# Fitting a minibinder to a charged site on an HxlR regulator

The site on this DNA-binding HxlR family transcriptional regulator from Hyphomicrobiales posed a mixed chemical problem. Its helices presented lysine and arginines beside a tyrosine and small polar residues, while a nearby loop and strand offered a leucine and exposed backbone. A binder had to accommodate the positive charge, cover the nonpolar patches and replace the hydrogen bonds of any water it displaced.

Target sequence: MGTMKDHWDGNPASCPVGLAINTIGGRWKLHILRTLVLDGPQRYNRLLESVEGISAKELTRNLRQLESAGLVGSITIDLGNAYDLTGLGRQIEGPFRALGIFGAALAHERRARRS

Starting minibinder, 94 residues: DEEEEEDEIDDIIGFLYSKGDDLVDLAEYASDDEKKVIIAAAKAFFEAGKKFFSLRQALDEGDEDAAAEGLSIALNALNNIKEKGYSFLFEDDQ

The predicted pose of the binder on its target:
């Protein structure tokens, strides 16, 4: 895979993968983003239900951070907040497709080791 | 465990937003007369959450004057919920 080297000068401070990791990393952000990719705009409690194990505190913190990063926007409506991906945030769809392929490989290896 | 002192504010925001959403869902099953009251309560919870969100932002930015003002505004929003009696609409186990 030469793609990273084609777009990256080798300087760790400018690593595009590093920027992505710092922006969307952690236990919760990728799960939140995946929910919005798959289900479209979601009200707060729908996200709270969809991301298994997340607390309201963690959801709020991660939504604030995703909004600050420009990946998620909120719509203030008469009846509350709905969260959706921004145009930049929707670019996560490609990476998720790749992560899904990798996740499938991990799941296969896990079953093989347990049998 | 949680070390971030500001986690309490995010917990309050999440509580307010979650209860606002619960009220939105409840309104769907309410009579037309009850629906209007429930929606007003939901809006009060969302607005209070937004005030705490602004406080969180001021704290993150290190703007002590904005944080002090934001705290006062956020606490007033909570007090408004209590004075209007909206808290009874979500009497779960706290």
């Amino acid at each position: 895979m030469g793609t990273m080297k084609d777009h990256w000068d080798g300087n760790p401070a400018s690593c595009p993968v590093g920027l992505a990791i710092n922006t969307i990393g952690g236990r919760w952000k990728l799960h939140i983003l995946r929910t919005l990719v798959l289900d479209g705009p979601q009200r707060y409690n729908r996200l709270l239900e969809s991301v298994e194990g997340i607390s309201a505190k963690e959801l709020t913190r991660n939504l604030r951070q995703l909004e600050s990063a420009g990946l998620v926007g909120s719509i203030t409506i008469d009846l509350g907040n709905a969260y959706d991906l921004t145009g930049l945030g929707r670019q996560i769809e490609g990476p998720f497709r790749a992560l899904g392929i990798f996740g499938a490989a991990l799941a296969h290896e896990r079953r093989a080791r347990r049998s | 465990d949680e070390e971030e002192e500001e986690d309490e504010i995010d917990d309050i925001i999440g509580f307010l937003y979650s209860k606002g959403d619960d009220l939105v869902d409840l309104a769907e099953y309410a009579s037309d007369d009850e629906k209007k009251v429930i929606i007003a309560a939901a809006k009060a919870f969302f607005e209070a959450g937004k005030k705490f969100f602004s406080l969180r932002q001021a704290l993150d930015e290190g703007d002590e004057d904005a944080a002090a003002e934001g705290l006062s505004i956020a606490l007033n929003a909570l007090n408004n919920i209590k004075e209007k009696g909206y808290s009874f609409l979500f009497e779960d186990d706290q």

All structures and outcomes here were computed, with no affinity measurements behind them. The binder met the target through its first two helices. In each round, a script changed the working design, meaning the best binder so far, and the variant was compared with it.

## Round 1: E4→D/D7→N/K50→R

In helix 1, binder E4 grazed target R61, while D7 lay against target K57 and formed a salt bridge with R61. Binder K50, in helix 2, just reached target N81.

The variant ranked about the same and was not kept. In a shifted pose, D4 had no steady contact, N7 retained only the packing on K57, and R50 brushed target L79, G80 and N81. The lost salt bridge may have mattered little, or been offset by the other changes.

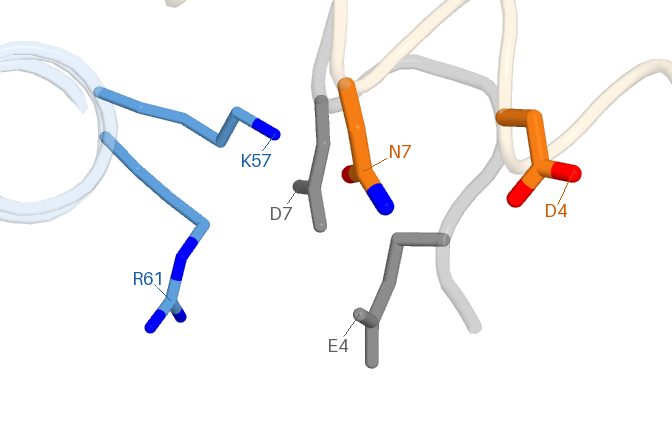
D7→N and E4→D near target K57 and R61, with old side chains in gray, new ones in orange and target residues in blue. Throughout, dashed lines are the polar contacts of just the one model drawn; the text goes by what most predictions agree on, which may be fewer bonds.

## Round 2: E34→R/F46→Y

Both positions lay in helix 2. Binder E34 had no steady target contact, and F46 rested on target G80.

The pair was predicted to improve binding and entered the working design. R34 also made no steady contact, but Y46 covered target G80 and N81 and hydrogen-bonded to the N81 backbone. Binder D10 gained a backbone hydrogen bond to target T60. Adding a hydroxyl to a ring already beside the strand plausibly helped, although it was not tested apart from R34.

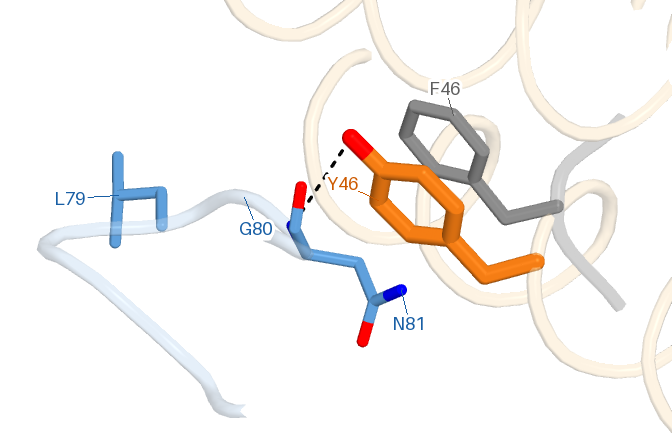
F46→Y beside target L79, G80 and N81.

## Round 3: I13→Q/R56→D

Binder I13, in helix 1, packed on target T60. Binder R56, in helix 2, lay against target R64, bringing like charges together.

The variant ranked far worse and was dropped. D56 did form a salt bridge with R64, and Q13 still touched T60, but binder D10 lost its backbone hydrogen bond to T60. A long polar side chain at 13 may have disturbed helix 1, or the short aspartate may have suited helix 2 poorly. Complementary charge alone was not enough.

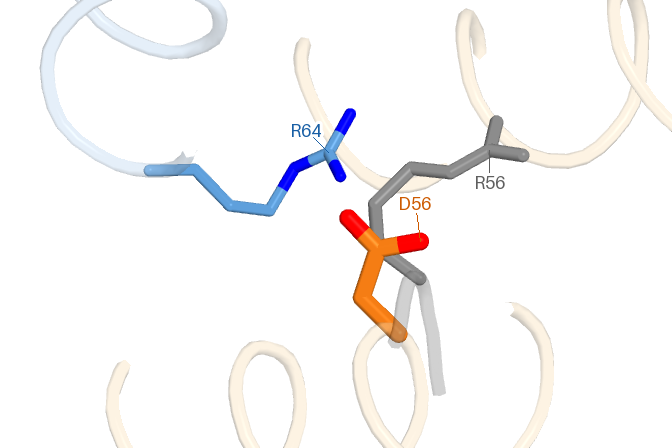
R56→D next to target R64.

## Round 4: Y17→R/D25→I

Along helix 1, binder Y17 packed on target Y44, and D25 formed a salt bridge with target R43.

These changes were predicted to be damaging and were discarded. R17 packed on target Y44 and Y83, hydrogen-bonded to Y83 and paired with target E67. However, I25 only skimmed R43, and binder D10 lost its packing on target K57 and its backbone bond to T60. Giving up the R43 salt bridge and placing a charge among aromatic rings may have cost more than the new contacts returned.

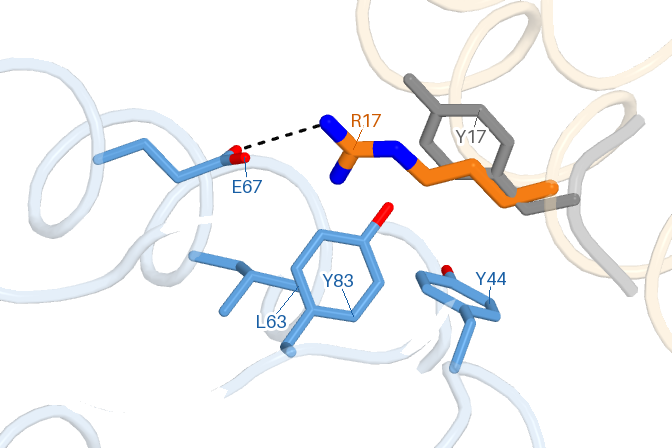
Y17→R among target Y44, L63, E67 and Y83.

## Round 5: F53→M

Binder F53, in helix 2, lay against target R64 and E67.

Methionine was superior by the score and was carried forward. M53 packed only on R64. Elsewhere, binder Y17 gained contact with target N81, while V24 lost its packing on target L79. The improvement belonged to this single change, perhaps because a flexible side chain fitted along the arginine more easily than a rigid ring.

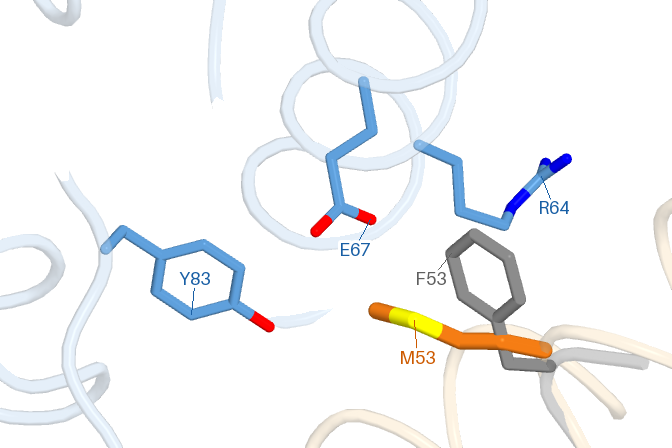
F53→M with target R64, E67 and Y83.

## Round 6: D10→Q/D11→S

In helix 1, binder D10 packed on target T60 and R61, made a backbone hydrogen bond to T60 and formed a salt bridge with R64. Its neighbor D11 packed and paired with target K57.

The variant was expected to be a weaker binder and was set aside. Q10 lay against K57 and R61 without the bonds to T60 or R64, and S11 hardly reached K57. Removing adjacent negative charges opposite a basic helix was the likely cause, though their shares could not be separated.

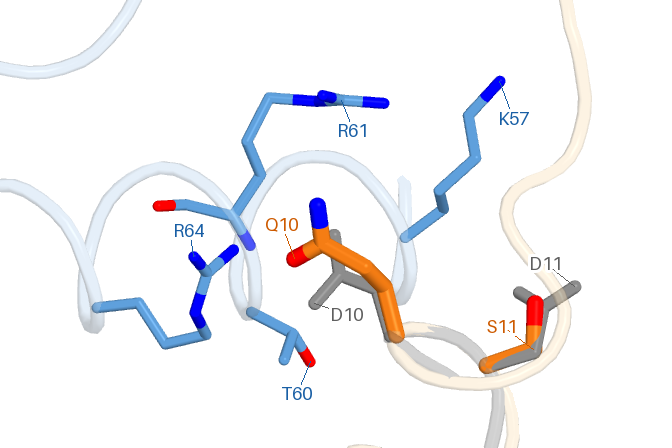
D10→Q and D11→S facing target K57, T60, R61 and R64.

## Round 7: D10→Q/Y17→H

Binder D10, which contacted target T60, R61 and R64, was changed again, now with Y17, which packed on target Y44 and N81.

This combination was far inferior by the score and was not adopted. Q10 again touched only K57 and R61. H17 stayed on Y44 and hydrogen-bonded to target Y83 but left N81, and binder V24 regained target L79. The repeated decline suggested that the D10 carboxylate mattered, and a polar ring at 17 may have added to the cost.

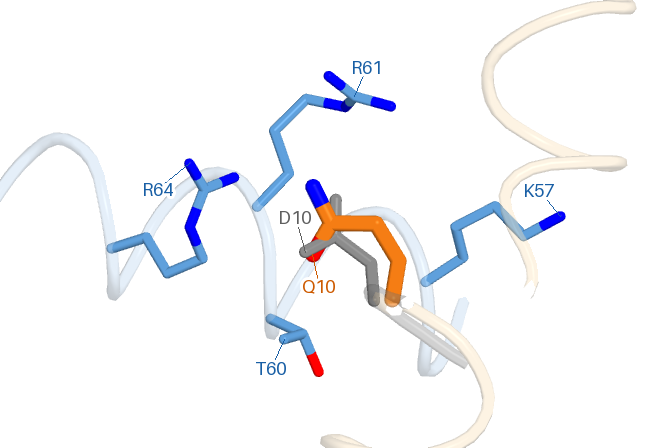
D10→Q opposite target K57, T60, R61 and R64.

## Round 8: G14→N

Binder G14, in helix 1, lightly touched target Y44 and T60.

Asparagine was predicted to impair binding severely, so glycine stayed. N14 hydrogen-bonded to Y44 and packed on it and target A56, while binder D7 gained a salt bridge with target R61. But binder D10 lost its backbone bond to T60 and its packing on R61, and V24 came off target R43. The side chain probably needed more room than this close approach allowed, displacing contacts along the helix.

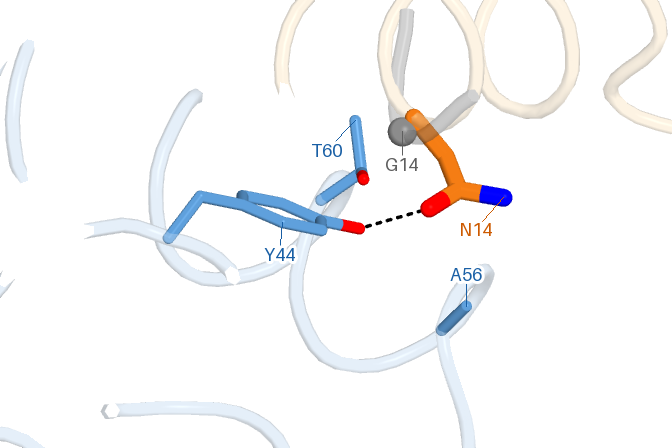
G14→N near target Y44, A56 and T60.

## Round 9: E2→D/D21→Y

Binder E2, at the start of helix 1, had no steady target contact. Farther along, D21 packed on target R43 and N45 and hydrogen-bonded to the backbone of Y44 and N45.

The variant ranked far worse and was rejected. No reliable pose was obtained, so new contacts could not be assigned. The likelier cause was Y21, since a bulky ring could hardly replace a compact carboxylate accepting hydrogen bonds from backbone amides.

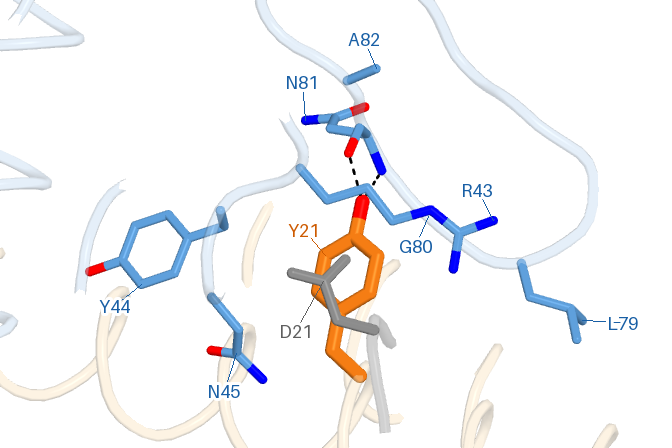
D21→Y with target R43, Y44, N45 and the stretch from L79 to A82.

## Round 10: D7→E/G14→Y/R56→F

Binder D7 grazed target K57 and R64, G14 lightly touched target Y44 and T60, and R56 lay against target R64.

Together the changes were predicted to be highly damaging, and none was retained. The pose shifted, leaving E7 and F56 without steady contacts and Y14 on target N45 and L48. Binder D10 lost its backbone bond to T60, D11 its packing on K57, and Y17 its contact with target N81. Crowding at 14 would fit round 8, although the other changes could have contributed.

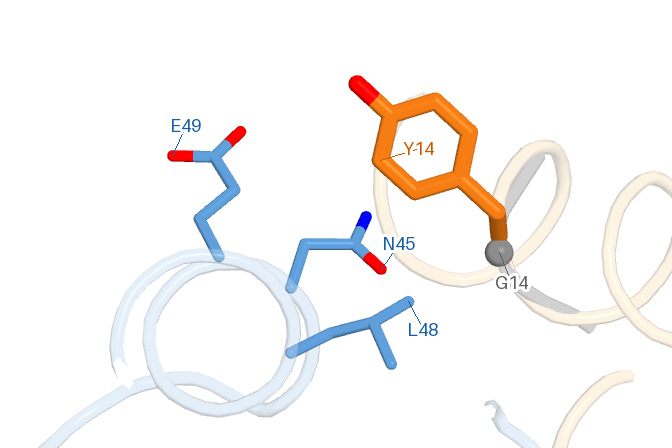
G14→Y near target N45, L48 and E49, with the old binder laid onto the new pose.

## Round 11: D11→Q

Binder D11 packed on target K57 and formed a salt bridge with it.

Glutamine was predicted to be tolerated, but without a gain it was not kept. Q11 preserved the packing and gave up the salt bridge. Charge therefore seemed dispensable here, pointing to D10→Q or the short reach of serine as the trouble in round 6.

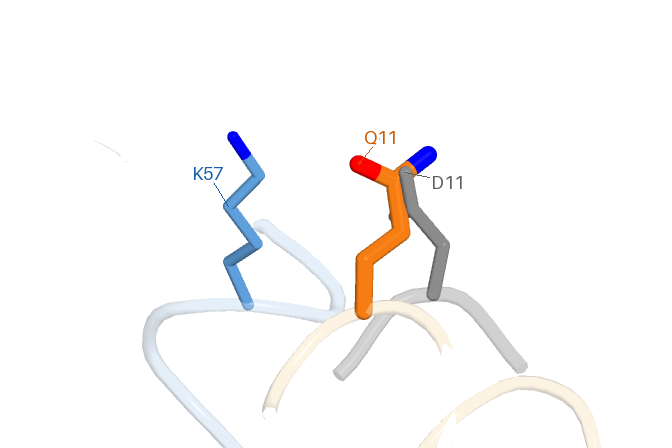
D11→Q beside target K57.

## Round 12: I13→T/Y17→L/R56→A

Binder I13 packed on target T60, Y17 on target Y44 and N81, and R56 on the like-charged target R64.

The set was predicted to be advantageous and became the working design. T13, L17 and A56 still packed on T60, Y44 and R64, respectively. Binder D7 gained a salt bridge with target R61, S18 packed on Y44, and K50 hydrogen-bonded to N81. Smaller side chains may have let the helices settle more closely. Relief of repulsion at 56 could have helped, but variants carrying aspartate or phenylalanine there had fared badly, and no change was isolated.

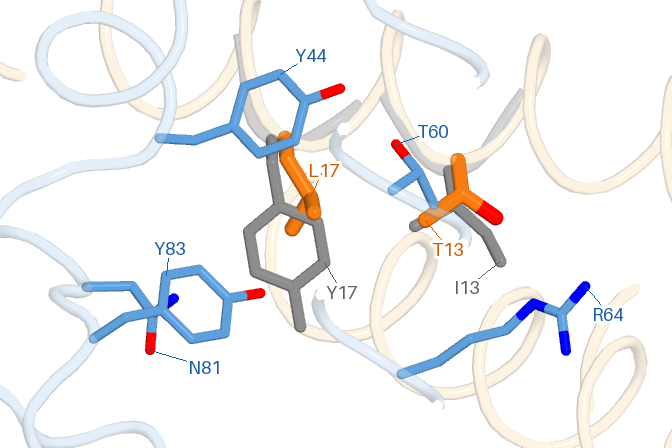
Y17→L and I13→T with target Y44, T60, R64, N81 and Y83.

## Round 13: E6→L/I39→V

Binder E6, in helix 1, formed a salt bridge with target R64. I39, in helix 2, packed on target L79.

The ranking was essentially unchanged, and the working design stood. L6 only brushed target R61, while V39 still reached L79. Binder D7 gained a salt bridge with target K57 as D10 lost its packing there. Neighboring acids may have compensated for E6, and valine apparently sufficed against the leucine.

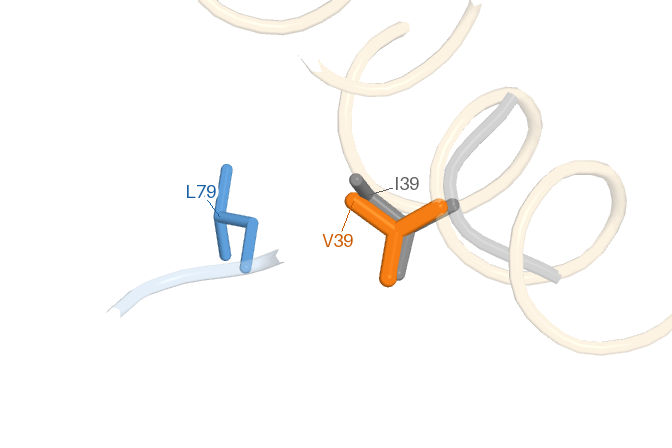
I39→V against target L79.

## Round 14: F15→Y/S87→G

Neither binder F15 in helix 1 nor S87 in helix 3 had a steady target contact.

The pair was predicted to be neutral and was not carried forward. Y15 and G87 likewise made no steady contact, which probably explained the lack of effect.

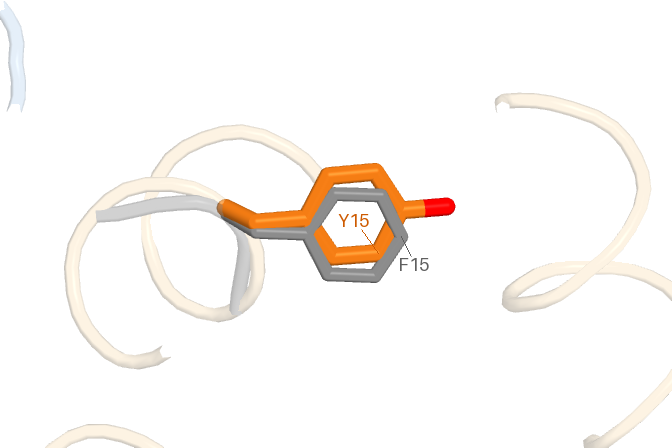
F15→Y, with no target residue close enough to be drawn.

## Round 15: D21→Q

Binder D21 packed on target R43 and N45 and hydrogen-bonded to the backbone of Y44 and N45.

The variant was expected to be a much weaker binder, and aspartate remained. Q21 kept the packing but exchanged those hydrogen bonds for one to the backbone of target N81. Binder K50 lost its hydrogen bond to N81, and binder Q57 its bond to target R64. This isolated change suggested that aspartate's short reach and charge suited the backbone site, consistent with round 9.

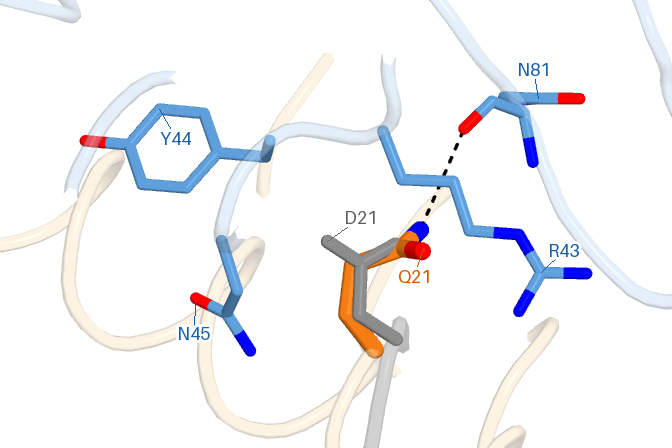
D21→Q among target R43, Y44, N45 and N81.

## Round 16: E6→L/G14→A

Binder E6 paired with target R64, and G14 made glancing contact with target Y44 and T60.

The variant ranked level with the working design and did not replace it. L6 skimmed target R61 and R64, A14 packed on target A56, and binder D10 lost its packing on target K57. Position 14 apparently had room for a methyl group, though not for the larger side chains tried earlier.

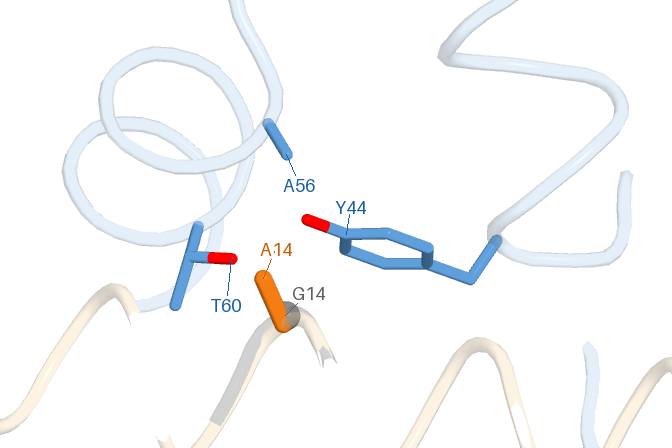
G14→A near target Y44, A56 and T60.

## Round 17: K36→P/L71→A

Binder K36 in helix 2 and L71 in helix 3 had no steady contact with the target.

Both together were predicted to be tolerated, with no gain, and were left out. P36 and A71 made no steady contacts either. Proline can disrupt a helix and alanine can leave a cavity, so this result did not establish that the binder's own stability was unaffected.

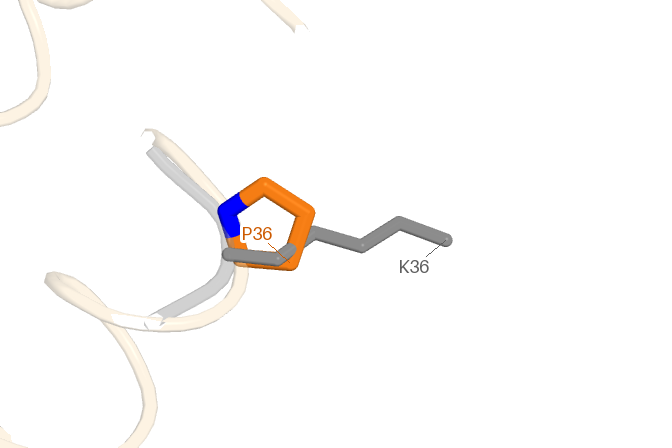
K36→P, with no target residue near enough to be shown.

## The final design

The best design came from round 12 and carried I13→T/Y17→L/E34→R/F46→Y/F53→M/R56→A. It ranked far better than the start, and its interface was predicted with confidence.

Final sequence: DEEEEEDEIDDITGFLLSKGDDLVDLAEYASDDRKKVIIAAAKAFYEAGKKFMSLAQALDEGDEDAAAEGLSIALNALNNIKEKGYSFLFEDDQ

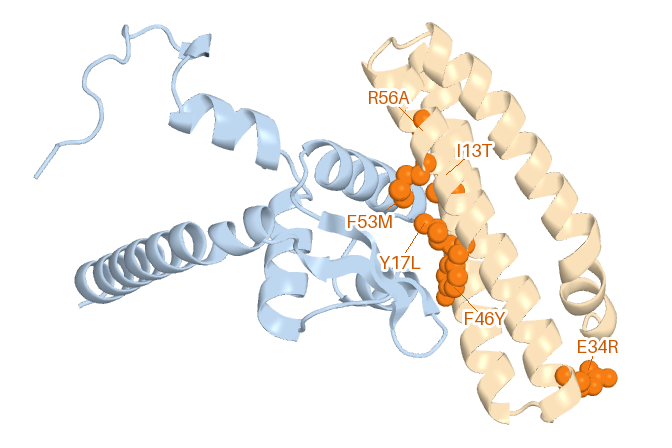
The whole final complex, with the target in pale blue, the binder in pale orange and side chains that differ from the start as orange spheres.

## What this target wants from a binder

The predictions favored an acidic helix 1 with a closely fitting middle. The clearest requirements were aspartate at binder position 21, bonding to the backbone of target Y44 and N45, and glycine or alanine at 14. Aspartate at 10, facing target R61 and R64, also appeared important, although it was never changed alone. Binder S18 and D22 hydrogen-bonded to target N45 but went untested, and D25 paired with target R43. The charges at binder positions 6, 7 and 11 seemed more negotiable.

For packing, the predictions favored flexible methionine at binder position 53 against target R64. With credit shared among simultaneous changes, they also favored threonine at 13 on target T60, leucine at 17 on target Y44, alanine at 56 on R64, and tyrosine at 46 reaching the target N81 backbone. Isoleucine or valine at 39 covered target L79.

The choices to avoid were anything larger than alanine at 14, longer or bulkier replacements at 21, loss of the acid at 10 and, less certainly, arginine or histidine at 17. New salt bridges and hydrogen bonds repeatedly failed to improve predicted binding when the existing contacts of helix 1 were disturbed.